A tryptophan near the C-terminus of the target, the RNA polymerase subunit sigma-24 from Actinomycetes, offered a broad aromatic face to a 77-residue helical minibinder.

Target sequence: MAGLDELVRAAQRGDALAMQELLGLLTPYVGRLCGPIALDDGPDAAQEALIAIFRNLPRLAEPAAVFGWARAIAVREAVRVAKRSRRAVPAELAEVPAAGDPELAVDIRDVLDRLSPEHRAVLVLRDIEGLDEQTAGEVLRVPAGTVKSRLSRARKSFRKEWSR

Starting binder: MSRDYVERLEELVEEIRRDLEDESVDLEDIMDEIASLARQIYVLSEYMGLSPEEAERFERILDELARLYRERRRREQ

Predicted starting complex, target first:
């Protein structure tokens, strides 16, 4: 891990091999974050996030924070890309119901698909990444109360699906 | 990658077990935790590389926790 700081600094100085290696380390993580937020647009969002990371790496003040910093960029890019694409594609064209699937697995997917990208981002940051409300709010650039209310609404949606 | 997602799932399972045994914890809060576990298993399996074997193990745990939740709900009616 001491080598990560030096890798980041070399990439910041313009070392092309260091940049290629750094982006290679970040790519799987960025991709995993973008998928559940942007769904079908996950690969496009990950690509745009990596471009933003490349362009903004010289502004990263603390090399040791590179993964958390990249997470913030990835999540914000995933929300942006998901919002852009959702407006472009009518939901009615995608309405072939899944027949015969176990109610449990289908319901979770259906609930996730109906959530806004902002709610999915809150779920990823809070549930998957384990960030507290304040830190998740800083990533999303919203007040902690907004993170709390988005999480509460998302949980209500899932609770209804799990009631037996 | 700061933490093992499997470890986080196991921590949530233990929290739910403790809350199920704690009669002062509201059933609505326990349901929220169970739904969170189900959601995390799904997201990790579909998008973030949880193996099919791990997913199946946690799905069996989820079923057990759901049964315990329903048993407690009956006692409180």
């Amino acid at each position: 891990m001491a080598g990560l700081d030096e890798l980041v600094r070399a990439a910041q100085r313009g070392d092309a091999l260091a940049m290629q290696e750094l982006l290679g380390l970040l790519t799987p993580y960025v991709g995993r974050l973008c998928g559940p937020i942007a769904l079908d647009d996950g690969p496009d969002a990950a690509q745009e996030a990596l471009i933003a990371i490349f362009r903004n790496l010289p502004r990263l003040a603390e090399p040791a924070a590179v993964f958390g910093w990249a997470r913030a960029i990835a999540v914000r890019e995933a929300v942006r890309v998901a919002k852009r694409s959702r407006r472009a594609v009518p939901a009615e064209l995608a309405e072939v119901p899944a027949a015969g699937d176990p109610e449990l697995a289908v319901d979770i997917r259906d609930v996730l698909d109906r959530l806004s990208p902002e709610h999915r981002a809150v779920l990823v940051l809070r549930d998957i990444e384990g960030l507290d409300e304040q830190t998740a709010g800083e990533v999303l650039r919203v007040p902690a109360g907004t993170v709390k209310s988005r999480l509460s609404r998302a949980r209500k949606s899932f609770r209804k699906e799990w009631s037996r | 990658m700061s933490r093992d997602y499997v470890e986080r799932l196991e921590e949530l399972v233990e929290e739910i077990r403790r809350d199920l045994e704690d009669e002062s914890v509201d059933l609505e809060d326990i349901m929220d935790e169970i739904a969170s576990l189900a959601r995390q298993i799904y997201v990790l399996s579909e998008y973030m590389g949880l193996s099919p074997e791990e997913a199946e193990r946690f799905e069996r745990i989820l079923d057990e926790l759901a049964r315990l939740y329903r048993e407690r709900r009956r006692r409180e009616q």

That tryptophan, W162, lay in a mostly helical site with the target's nonpolar I108, L112, L123, I128 and F158 and its charged D127, R155 and R159. The binder approached mainly through its second helix. Each variant was made from the best design so far, the incumbent, and compared with it. All structures and effects described here are model predictions, untested by experiment.

## Variant 1: E28Q and Y47H

With E28Q and Y47H, the binder was predicted to bind more weakly. Binder E28 had formed a salt bridge with target R159, and binder Y47 had rested on target G35 and P36. Glutamine removed the charge and histidine shrank the ring. Either could have mattered, but the variant had no reliable pose to inspect.

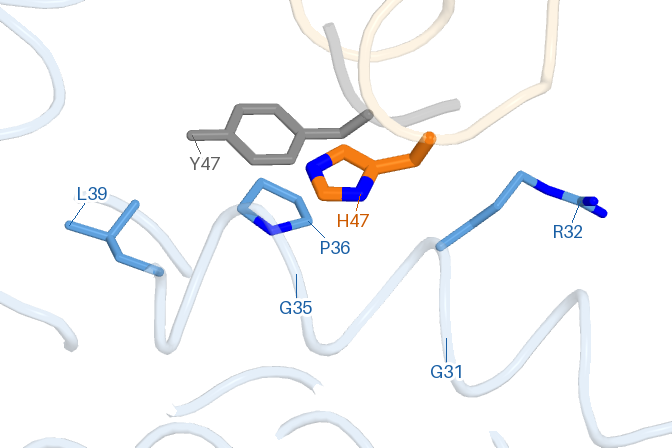
Y47H beside target R32, G35 and P36, with the old side chain gray, the new one orange and target residues blue. Only one of the repeated predictions is pictured each time, with dashes for its possible hydrogen bonds; only those that persist from model to model count as bonds in the text.

## Variant 2: M1D and M31D

The predicted effect of M1D with M31D was strongly negative. These methionines had touched target Y29 and W162, respectively. No dependable pose emerged, although short, charged aspartates would generally be poor substitutes against aromatic rings.

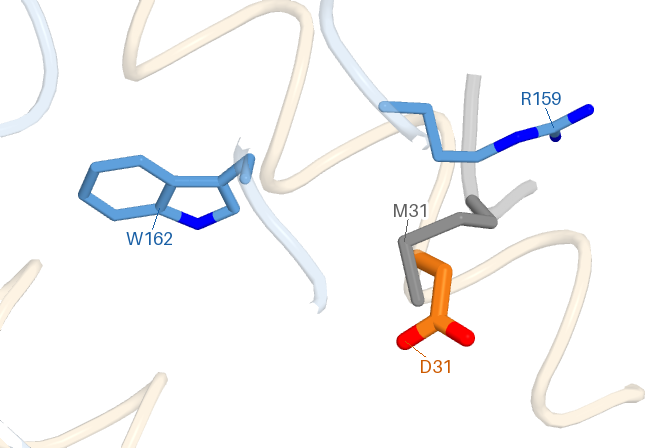
M31D near target R159 and W162.

## Variant 3: A35F and L62M

A35F with L62M scored far below the incumbent. Binder A35 had met target F158, and L62, in the third helix, had met target W162. A rigid phenyl ring may have been too bulky at position 35, but the placement was uncertain and L62M could have contributed.

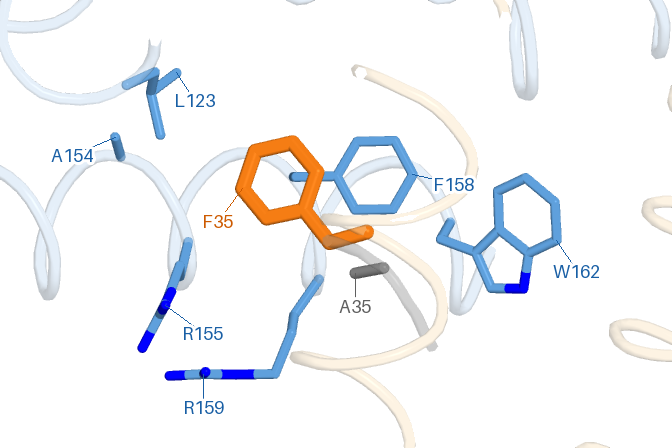
A35F among target R155, F158, R159 and W162.

## Variant 4: D32F and R39F

D32F and R39F made binding less likely, by the model. Binder D32 had paired with target R159, while binder R39 had paired with target D127 and lain against L123 and F158. Phenylalanines could form neither salt bridge, a plausible cost, though the new complex could not be modelled with confidence.

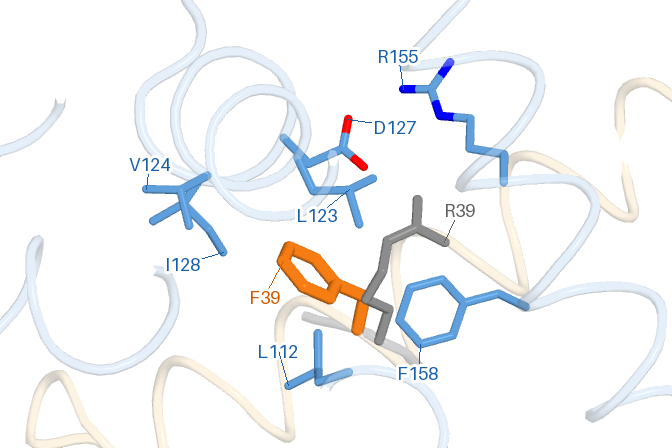
R39F near target L123, D127 and F158.

## Variant 5: Y5H and E28I

For Y5H with E28I, the predicted effect was negative. Binder Y5, in the first helix, had touched target I128 and hydrogen-bonded to E129. Isoleucine at 28 again removed a partner for target R159. Without a trustworthy pose, neither change could be singled out.

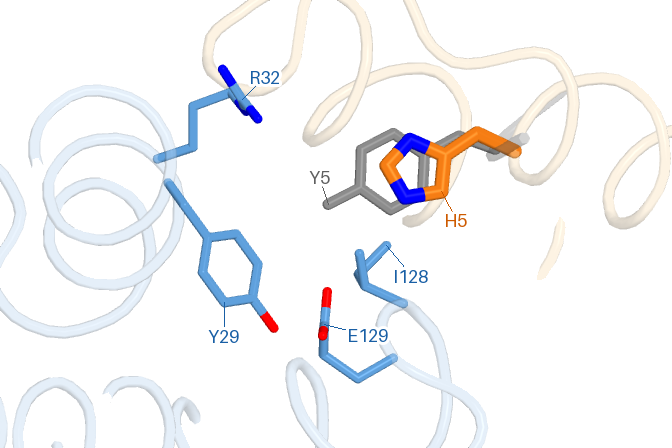
Y5H near target I128 and E129.

## Variant 6: A35L

A35L alone was predicted to bind much more tightly. Where alanine had reached only target F158, leucine also reached L104, R159 and W162, probably filling vacant space. Elsewhere, binder S36 gained a hydrogen bond to target D127, and binder R39 and L62 met target I108 and L104, respectively, while binder M1 left target Y29. This variant became the incumbent.

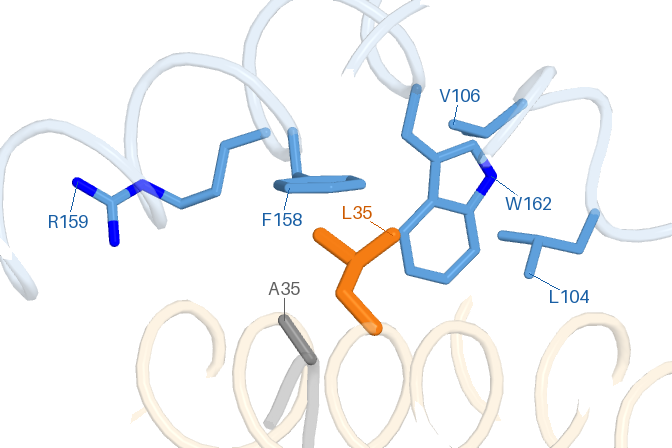
A35L against target L104, F158, R159 and W162.

## Variant 7: D32Y and Y42W

D32Y with Y42W was far less likely to bind, by the model. Binder D32 had touched target R155 and paired with R159, and binder Y42 had nestled against target I108, R109 and L112. Lost charge or an oversized ring might explain the drop, but no convincing pose was found.

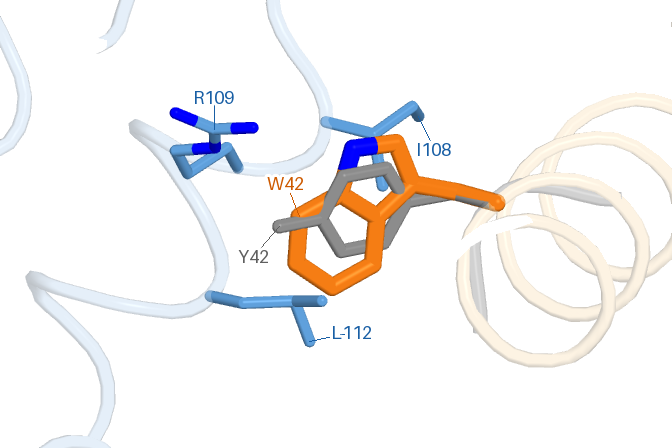
Y42W, laid onto the incumbent's pose, beside target I108, R109 and L112.

## Variant 8: L44Y and M48F

L44Y and M48F together scored above the incumbent. Both binder positions kept their partners: target I128 for 44, and target R32 and I128 for 48. Aromatic rings may have covered these side chains better, although binder Q40 lost touch with target I128 and binder D63 with target E103. Both changes were carried forward.

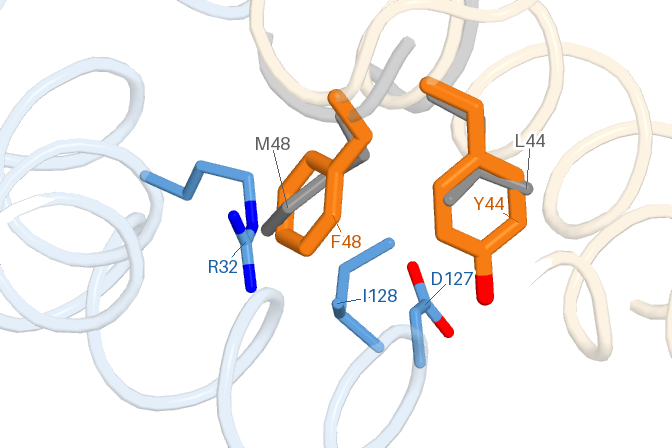
L44Y and M48F near target R32 and I128.

## Variant 9: M31L and A66M

The predicted effect of M31L with A66M was positive. Leucine at 31 retained methionine's contacts with target R159 and W162. In the third helix, M66 kept target W162 but lost alanine's contacts with E103 and L104.

Binder Y47 gained contact with target R32 and a hydrogen bond to the G35 backbone. Binder R39 moved away from the like charge of target R155 and from I108, and binder I34 left target W162. The benefit may therefore have been partly indirect. Both changes entered the incumbent.

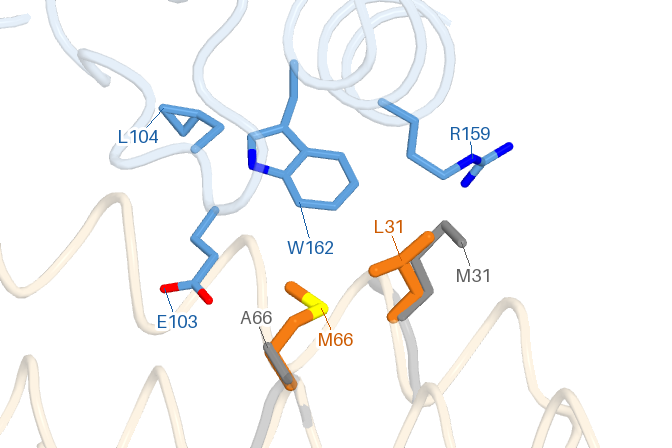
M31L and A66M around target R159 and W162.

## Variant 10: L35E

L35E scored about level with the incumbent. Glutamate kept leucine's contacts with target F158, R159 and W162 and added a salt bridge to R159. The cost of sheltering a charge may have offset that gain, as may the contacts lost by binder E28, L31 and D32. Leucine stayed.

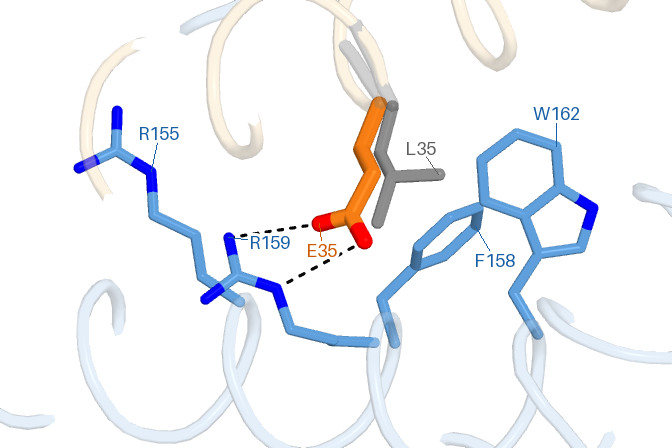
L35E beside target F158, R159 and W162.

## Variant 11: R39S and Y42R

R39S with Y42R was predicted to bind much more weakly. Serine kept target L123 but lost F158 and the salt bridge to D127. Arginine at 42 kept target L112 and paired with D113, but gave up I108 and R109. The binder shifted, pulling its L35 off target R159 and W162. New salt bridges from binder E59 and D63 to target R109 apparently did not compensate.

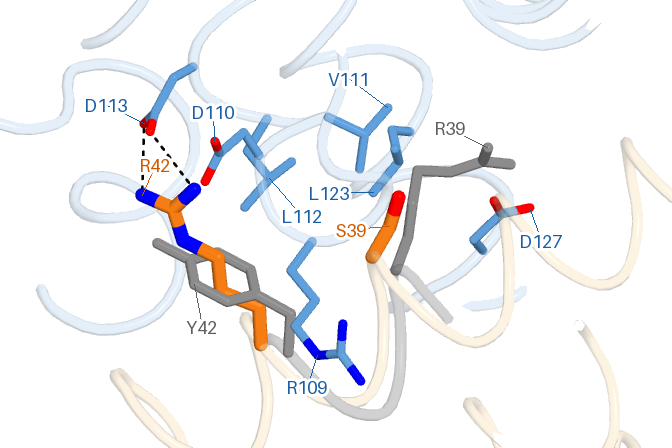
R39S and Y42R near target R109, L112, D113, L123 and D127.

## Variant 12: R39W and F48P

R39W and F48P had a large negative predicted effect. Tryptophan kept arginine's partners and spread onto target P36, I108, L112, V124 and I128, but a hydrogen bond replaced the salt bridge to D127. Proline at 48 traded phenylalanine's contacts with target R32 and I128 for a backbone hydrogen bond to R32, and may have disturbed the binder's helix. Broader contact did not rescue this pair.

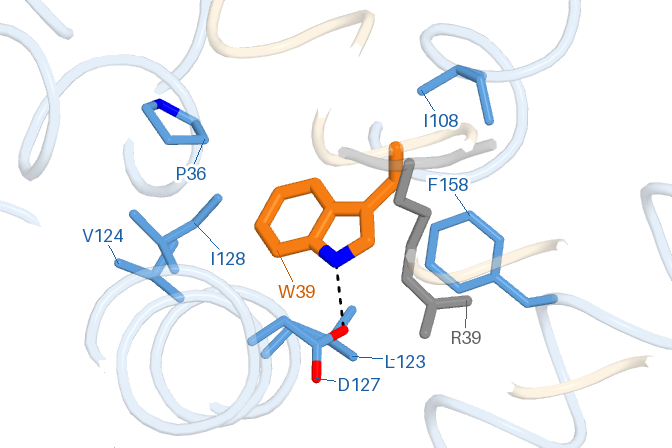
R39W among target P36, I108, L123, D127, I128 and F158.

## Variant 13: Y47F and M66R

Y47F with M66R scored below the incumbent. Phenylalanine still covered target G35 and P36 but lost R32 and, lacking a hydroxyl, the hydrogen bond to the G35 backbone. Arginine at 66 still touched target W162, while binder R39 again approached target R155. The missing hydrogen bond was a plausible cause, though not an isolated one.

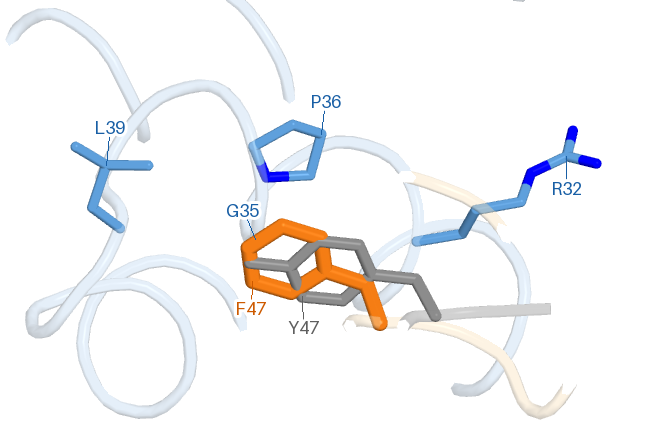
Y47F beside target R32, G35 and P36.

## Variant 14: L35V

L35V was predicted to bind far more weakly. Valine touched target F158 and W162 but no longer R159. Binder L31 lost target W162, binder S36 lost its hydrogen bond to target D127, and binder R39 neared target R155. Since glutamate had been tolerated, valine's shorter reach and lower helix propensity seemed likelier causes than any change in hydrophobicity.

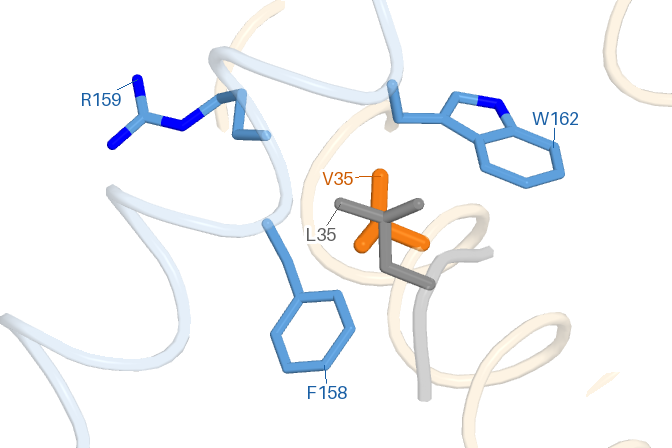
L35V near target F158, R159 and W162.

## Variant 15: Q40D and Y44R

Q40D with Y44R was much less likely to bind, by the model. Binder Q40 had adjoined target D127, and binder Y44 had covered target I128. Aspartate may have repelled D127, and arginine may have suited the nonpolar I128 poorly, but no reliable pose supported either idea.

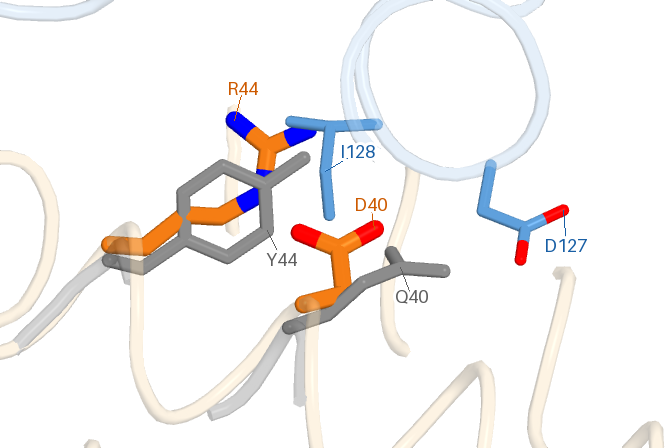
Q40D and Y44R near target D127 and I128.

## What the target wants

The best design was variant 9, carrying M31L, A35L, L44Y, M48F and A66M. It scored far above the start and had a confidently modelled interface.

Final binder: MSRDYVERLEELVEEIRRDLEDESVDLEDILDEILSLARQIYVYSEYFGLSPEEAERFERILDELMRLYRERRRREQ

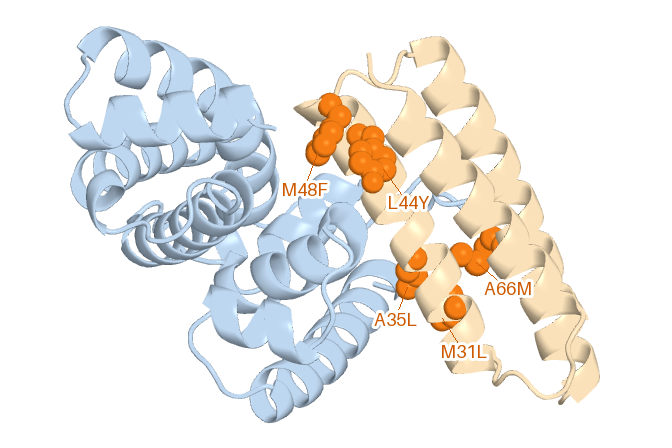
The final complex, with the target pale blue, the binder pale orange and side chains that differ from the start as orange spheres.

The clearest lesson came from binder position 35, the only one changed alone. Against target F158, R159 and W162, the predictions favored a medium-length side chain: leucine or, about equally, glutamate. Alanine and valine fared far worse, as did phenylalanine in a paired change.

The remaining preferences rested on paired changes and were less certain. The predictions favored nonpolar binder residues L31 and M66 around target W162, and aromatic ones at 42, 44, 47 and 48: Y42 against target I108 and L112, Y44 and F48 over target I128, and Y47 hydrogen-bonded to target G35. They also favored keeping binder E28 and D32 opposite target R159, and binder R39 opposite target D127.

The changes to avoid, by the model, were those found in the weaker variants: removing those salt bridges, introducing charge at binder positions 31, 40, 42, 44 or 66, enlarging Y42, replacing Y47, or putting proline at 48.